User: The target is a TlpA family protein disulfide reductase from Alphaproteobacteria, possibly just one domain of it: MVGAADAAGAARNPLAVGEVAAFVFKATPEPLPAFTFADGAGQPRSLADFHGKVVLLNLWATWCAPCRKEMPGLDRLQGARGGPTFEVVALSVDRQGAAVAQKFLNDIGVKNLRLHIDSGSRSLSTWAITGLPTTILIGRDGREIGRLAGPAEWDTPDAIRLIEAALR

The starting minibinder has 65 residues: MALFVPKSVSPREAIRRAKEFFRRHGEIDDSDDFSYGFPVPKAENGAFIQLDGLSEEEAIRRLAQ

A model of the two together, with the target as the first chain:
């Protein structure tokens, strides 16, 4: 049973602990509105492109200090677990565009994450995101299982147990 | 952390939301003086509010621009 069956009562959710204690489950997995963003080469992309995979969608910007702090862990997670069933999608809202965001990823040695960009920041309103960083866990059917506002160490056992629950 | 506030939100309401947001996330407590700032550049459809060296009055003034 994925964590969506555990109501949003934070004190009683066994998967929202430790490094992901701030994770808030939806009462029932919920569709996300369609939205078109771009990859690092400027090609249009949407969450539908990732259907069939569990997606860890991370909203970030180069100027956001806690976003920067969590990026290496997201990269390690993508390297260890990314593939046919799981992907980390790092979506930058940098208005200055893909070149600025890619330079930052290069500068910190990111190896596995692929840049996605929403330079208009419209994803924030579309997906009801009120702050950065925000990370949304999306099931294979494209429905939101829940989200975490704020940074986390995503390559730790607590985070991986949360993700693995979505994979079952 | 950075709070995103749509353009439709008044500067006073934006600052009220920022106070609640930062308290909820443990960035400040009830006794803290708030300081605010904006990322550069601003978003096309709103503003990001971070903790920075600005007073509440100055932050409201910049949001109104």
């Amino acid at each position: 049973m994925v964590g969506a069956a555990d109501a949003a009562g934070a004190a009683r959710n066994p998967l929202a602990v430790g490094e992901v204690a701030a994770f808030v489950f939806k009462a029932t997995p919920e569709p996300l509105p369609a939205f078109t963003f771009a990859d690092g080469a400027g090609q249009p992309r949407s969450l539908a492109d990732f259907h069939g995979k569990v997606v860890l969608l991370n909203l970030w910007a180069t100027w956001c200090a806690p976003c920067r702090k969590e990026m290496p862990g997201l990269d390690r997670l993508q390297g260890a677990r990314g593939g046919p069933t799981f992907e980390v999608v790092a979506l930058s809202v940098d208005r200055q565009g893909a070149a600025v965001a890619q330079k930052f990823l290069n500068d910190i040695g990111v190896k596995n994450l692929r840049l996605h960009i929403d330079s208009g920041s419209r994803s924030l309103s579309t997906w009801a995101i009120t702050g950065l960083p925000t990370t949304i866990l999306i099931g294979r059917d494209g429905r939101e299982i829940g989200r975490l506002a704020g940074p986390a160490e995503w390559d730790t056992p607590d985070a991986i147990r949360l993700i693995e629950a979505a994979l079952r | 952390m950075a709070l995103f506030v749509p353009k439709s939100v008044s500067p006073r309401e934006a600052i009220r939301r920022a106070k609640e947001f930062f308290r909820r996330h443990g960035e400040i407590d009830d006794s803290d003086d708030f300081s605010y700032g904006f990322p550069v550049p601003k978003a096309e459809n709103g503003a990001f509010i971070q903790l920075d060296g600005l007073s509440e009055e100055e932050a409201i003034r910049r949001l109104a621009q």

What is the site like?

Model: The target offers aromatic and aliphatic side chains at Trp63, Val93, Leu124 and Leu132, polar ones such as Ser121, and a loop running from Thr130 to Pro133, with Ala149 and Gly150 also in the site. All structures and effects discussed here are model predictions, untested by experiment.

User: The starting binder is the reference. What does phenylalanine 4 to leucine do, in its first strand?

Model: The replacement is disfavored by the calculation. Neither binder can be placed reliably on the target, so contacts cannot explain the cost of losing the ring.

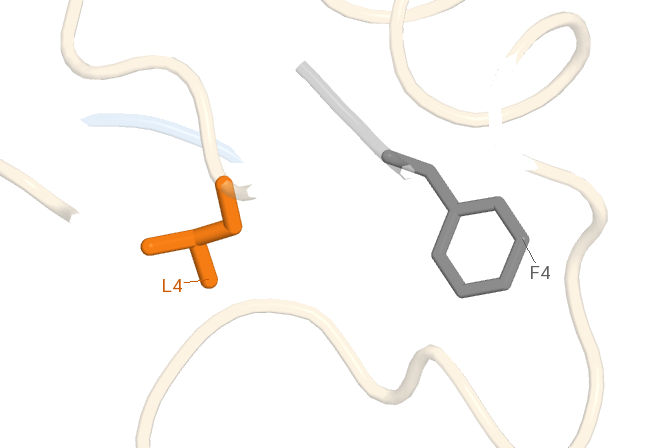
Phenylalanine 4 to leucine, with no target residue close enough to draw; close-ups show the old side chain in gray, the new in orange and target residues in blue. The close-ups each come from a single predicted structure, whose polar contacts are dashed; a bond that most other predictions lack is treated as absent in the text.

User: And phenylalanine 48 to tyrosine, in the third strand?

Model: It is predicted to be neutral, so the reference stays. Tyr48 lies against the target's Trp63, Ser121, Leu124 and Leu132 and hydrogen-bonds to Ser121. The reference's placement is too uncertain for a comparison of contacts.

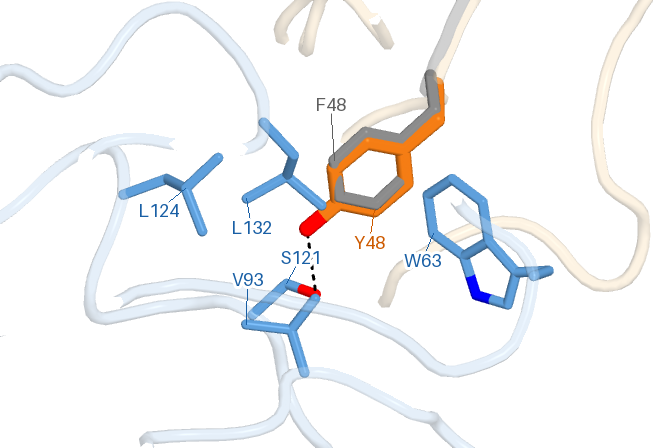
Phenylalanine 48 to tyrosine, with target Trp63, Val93, Ser121, Leu124 and Leu132.

User: What about proline 41 to histidine, in the second strand?

Model: Predicted binding is improved, and this design becomes the reference. The binder now has a credible position, with His41 resting on the target's Trp63. Histidine brings a flat ring suited to tryptophan and a backbone NH that proline lacks, and either could help.

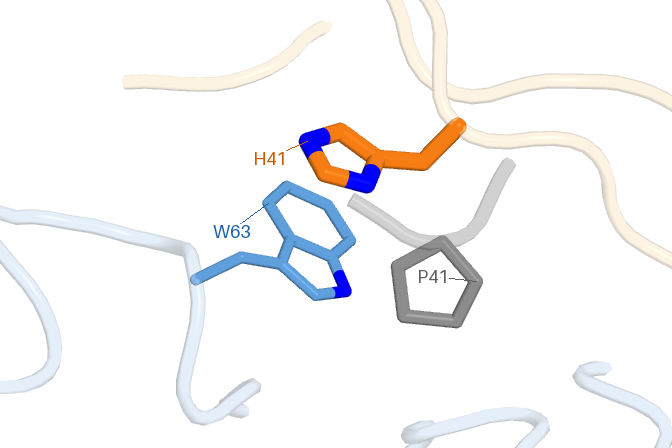
Proline 41 to histidine, with target Trp63.

User: How does leucine 3 to serine fare, in the first strand?

Model: It scores far below the reference. Leu3 sits against the target's Thr130, whereas the serine design has no dependable placement. A small polar side chain may give too little hydrophobic support to this strand.

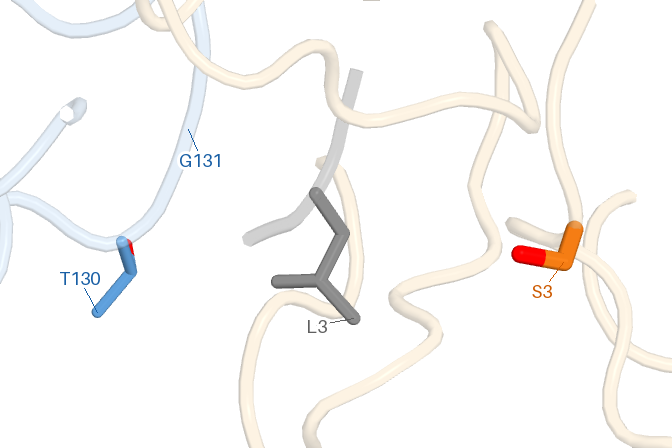
Leucine 3 to serine, with target Thr130 and Gly131.

User: What does arginine 16 to glutamate do, in the first helix?

Model: This charge reversal is computed to be unfavorable. Neither residue touches the target consistently, but the binder's Phe21 loses its contact with target Gly131, so the effect may be indirect.

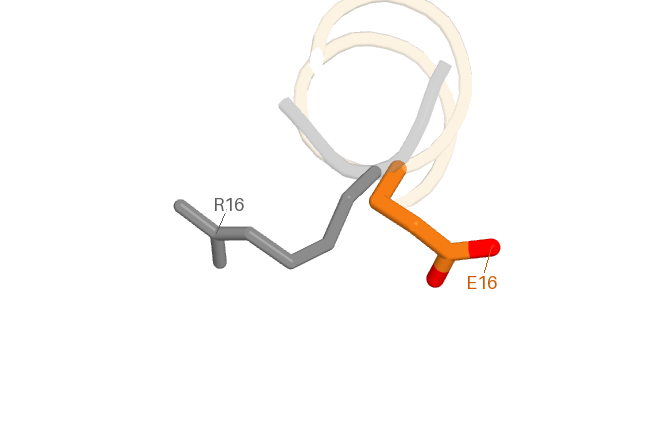
Arginine 16 to glutamate, with no target residue close enough to draw.

User: And alanine 2 to histidine, in the first strand?

Model: It is predicted to be strongly deleterious. Ala2 nestles against the target's Trp63 and forms a backbone-to-backbone hydrogen bond with Leu132. With histidine, the binding arrangement becomes uncertain, perhaps because a ring cannot fit where the two backbones come so close.

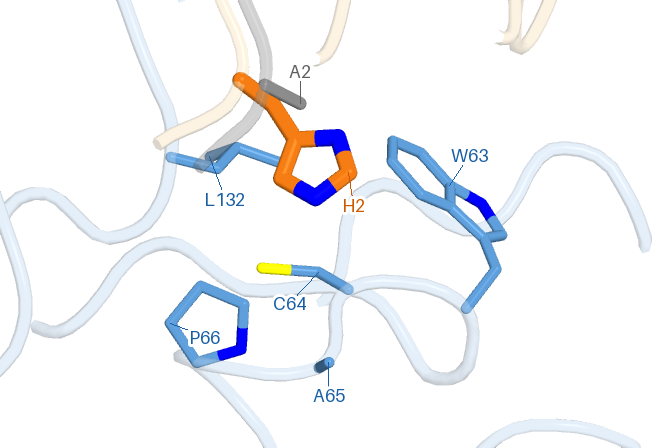
Alanine 2 to histidine, with target Trp63, Cys64, Ala65, Pro66 and Leu132.

User: What happens with proline 39 to glycine, in the second strand?

Model: It is strongly favored by the calculation, and the new reference carries both Gly39 and His41. Neither proline nor glycine here keeps a contact with the target, so contacts do not explain the gain. Exchanging a rigid residue for a flexible one with a backbone NH may let the strand settle better.

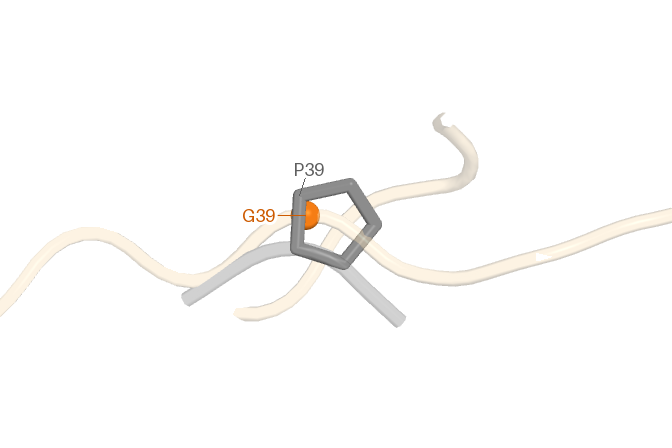
Proline 39 to glycine, with no target residue close enough to draw.

User: How about phenylalanine 48 to histidine?

Model: Predicted binding is essentially unchanged, and Phe48 stays. Phenylalanine contacts the target's Trp63, Val93, Ser121, Leu124 and Leu132. Histidine keeps Trp63 and both leucines, loses Val93 and hydrogen-bonds to Ser121. The polar bond may offset the reduced hydrophobic contact.

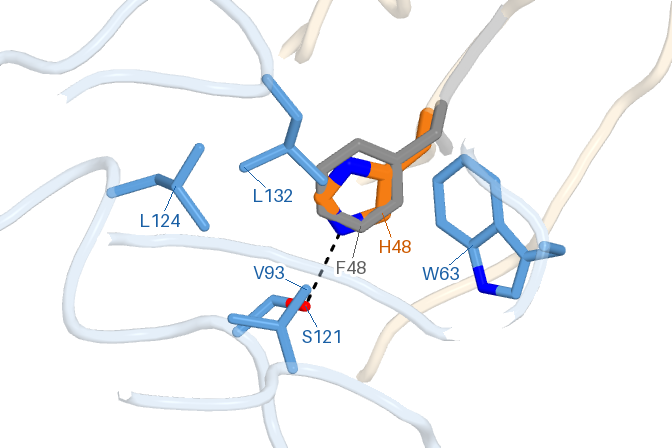
Phenylalanine 48 to histidine, with target Trp63, Val93, Ser121, Leu124 and Leu132.

User: And leucine 3 to isoleucine?

Model: This is predicted to be neutral, so leucine is kept. In this setting both side chains only graze the target's Thr130 and Gly131. Their shared size and hydrophobicity seem to matter more than where they branch.

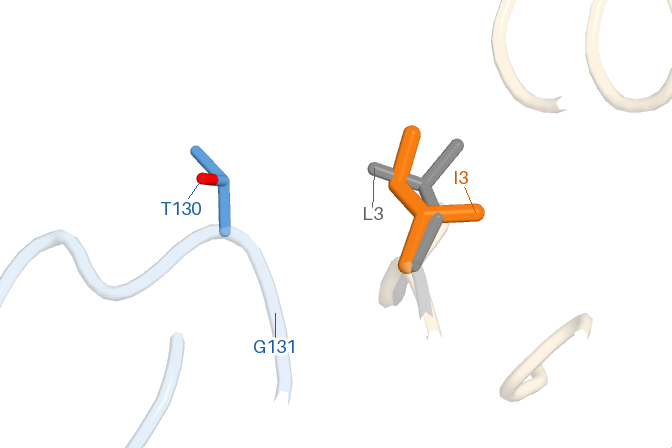
Leucine 3 to isoleucine, with target Thr130 and Gly131.

User: What about leucine 3 to tryptophan?

Model: The design scores below the reference. Trp3 presses on the target's Gly131, which leucine only brushes, and binder Met1 gains contacts with Gly131 and Leu132. However, binder Phe48 loses its contact with Ser121. The large ring may nudge the binder out of its preferred position.

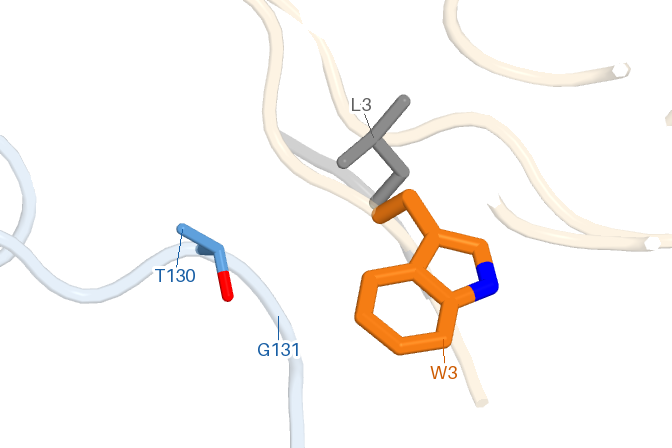
Leucine 3 to tryptophan, with target Thr130 and Gly131.

User: And leucine 3 to glutamine?

Model: Predicted binding is sharply reduced. Leucine's light contact with target Thr130 and Gly131 gives way to a complex that cannot be modelled reliably. Glutamine is close to leucine in size, which suggests that polarity is the problem.

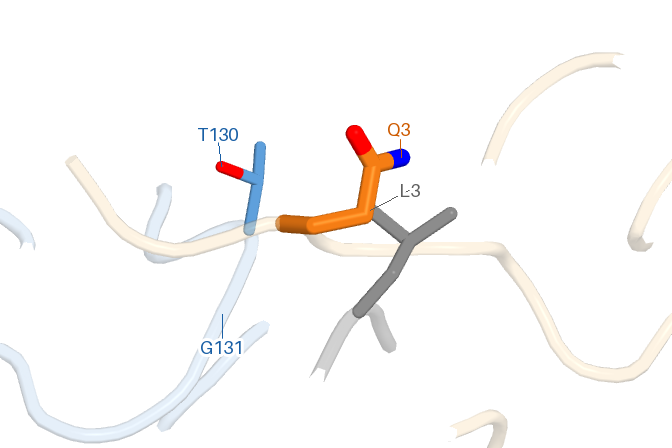
Leucine 3 to glutamine, with target Thr130 and Gly131.

User: What does histidine 41 to phenylalanine do?

Model: It is computed to be highly unfavorable. His41 leans on the target's Trp63, but with Phe41 the binder has no clear placement. Phenylalanine also has a ring and a backbone NH, so those alone seem insufficient. Histidine's smaller size or polar nitrogens may matter.

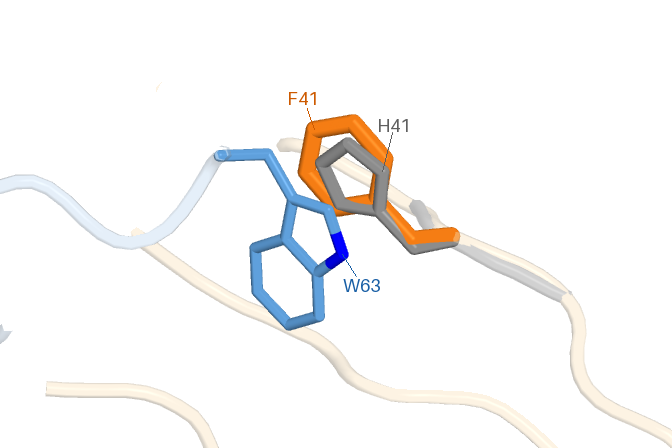
Histidine 41 to phenylalanine, with target Trp63.

User: How does histidine 25 to phenylalanine fare, in the first helix?

Model: It scores level with the reference and is not carried forward. His25 just skims the target's Ala149, while Phe25 makes fuller contact and binder Met1 gains a contact with Pro133. Extra hydrophobic contact here appears to add little.

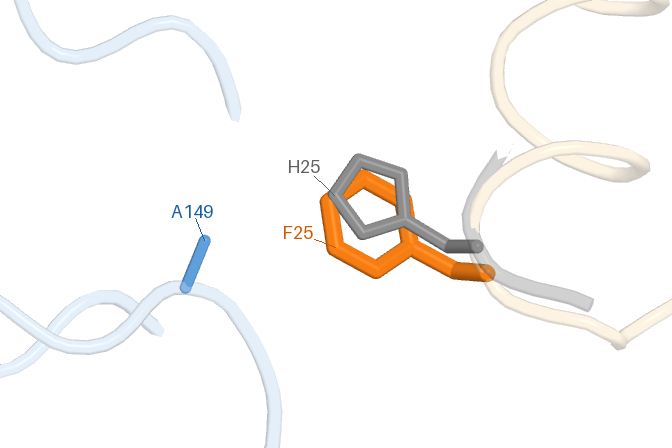
Histidine 25 to phenylalanine, with target Ala149.

User: And glutamate 44 to phenylalanine, in a loop?

Model: The calculation disfavors it. Both residues lie against the target's Gly120, but binder Phe48 loses its contact with Ser121. An acidic side chain may suit the neighborhood of target Arg122 better than a hydrophobic ring, although no salt bridge is predicted.

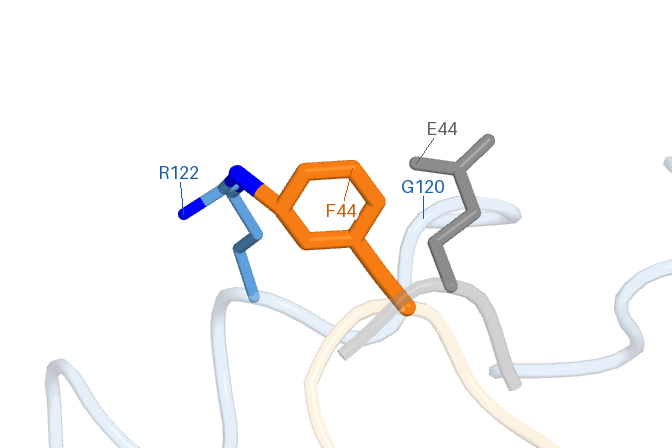
Glutamate 44 to phenylalanine, with target Gly120 and Arg122.

User: What does phenylalanine 48 to tyrosine do now that His41 and Gly39 are present?

Model: It is again predicted to be neutral, and Phe48 remains. Tyrosine preserves the contacts with target Trp63, Val93, Ser121, Leu124 and Leu132 and adds a hydrogen bond to Ser121. That bond may only repay the cost of taking the hydroxyl out of water.

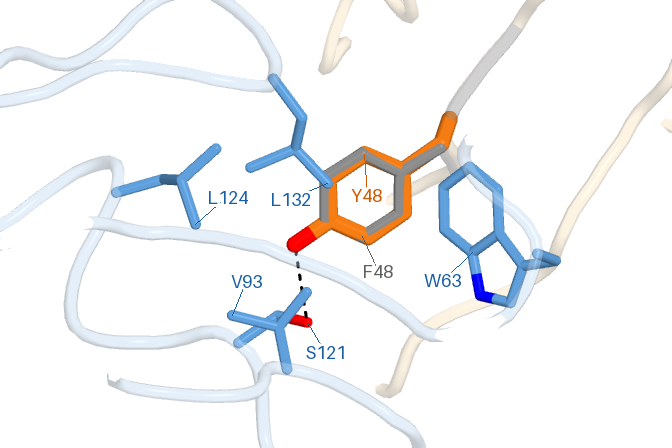
Phenylalanine 48 to tyrosine, with target Trp63, Val93, Ser121, Leu124 and Leu132.

User: What about methionine 1 to tyrosine, at the binder's N-terminus?

Model: It is strongly disfavored by the calculation. Met1 rests on the target's Gly150. Tyr1 also reaches Thr130, Gly131, Leu132 and Ala149, and hydrogen-bonds to Thr130 and the backbone of Gly131. Elsewhere, binder Phe4 gains contact with Thr130 and Phe48 with Gly131, but Glu44 loses Gly120 and Phe48 loses Ser121. The new contacts may come at the price of pulling the binder away from those two target residues.

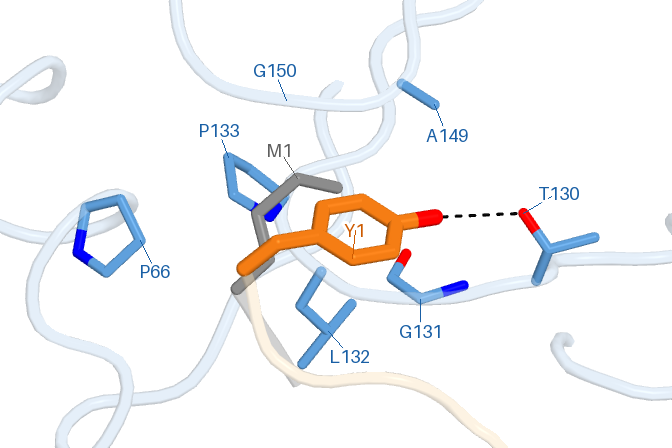
Methionine 1 to tyrosine, with target Pro66, Thr130, Gly131, Leu132, Pro133, Ala149 and Gly150.

User: And leucine 3 to lysine?

Model: It scores far below the reference. Leucine brushes target Thr130 and Gly131, while the lysine design has no trustworthy placement. As with serine and glutamine, a polar side chain seems poorly tolerated. Since leucine has so little contact with the target, its role may be to support the binder's own fold.

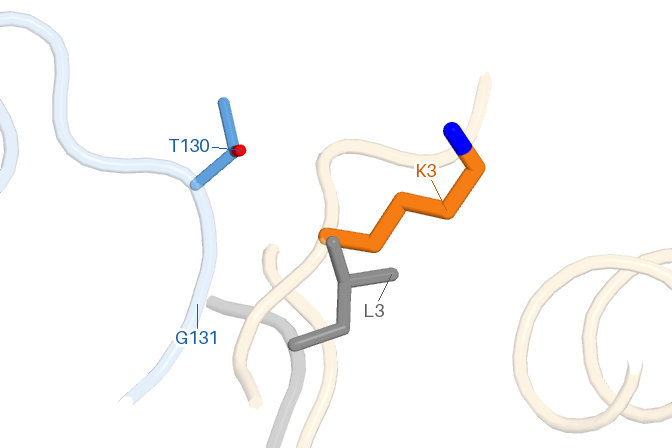
Leucine 3 to lysine, with target Thr130 and Gly131.

User: Which design is best overall?

Model: The one combining proline 41 to histidine with proline 39 to glycine scores far above the start and has a confidently predicted interface. Its sequence is: MALFVPKSVSPREAIRRAKEFFRRHGEIDDSDDFSYGFGVHKAENGAFIQLDGLSEEEAIRRLAQ

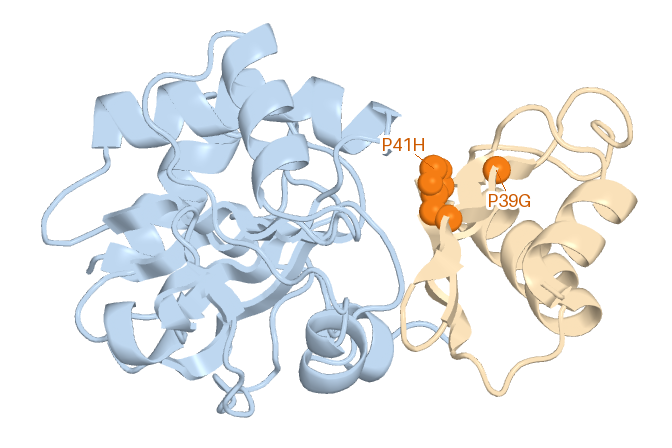
The final complex, with the target pale blue, the binder pale orange and the side chains that differ from the start as orange spheres.

User: What does this target want from a binder?

Model: The predictions favor a binder strand paired with the target's loop, through backbone hydrogen bonds from Ala2 to Leu132 and from Phe4 to Thr130. Along that strand they favor small alanine at position 2, leucine or isoleucine at 3, and phenylalanine at 4, where it meets target Leu124.

They also favor surrounding the target's Trp63, here with binder Ala2, His41, Phe48 and Gln50, though Gln50 is never varied. Position 48 covers the hydrophobic patch of Trp63, Val93, Leu124 and Leu132, and phenylalanine, tyrosine and histidine do about equally well there. Histidine is preferred at 41, and glycine over proline at 39 despite having no lasting target contact. Met1, Arg16 and Glu44 are each favored over the one alternative tried.

The predictions argue against polar residues at binder position 3, added bulk at 1 to 3, and phenylalanine at 41 or 44. Extra contacts alone bring no reliable gain, and every design in which binder Phe48 loses touch with target Ser121 scores below the reference.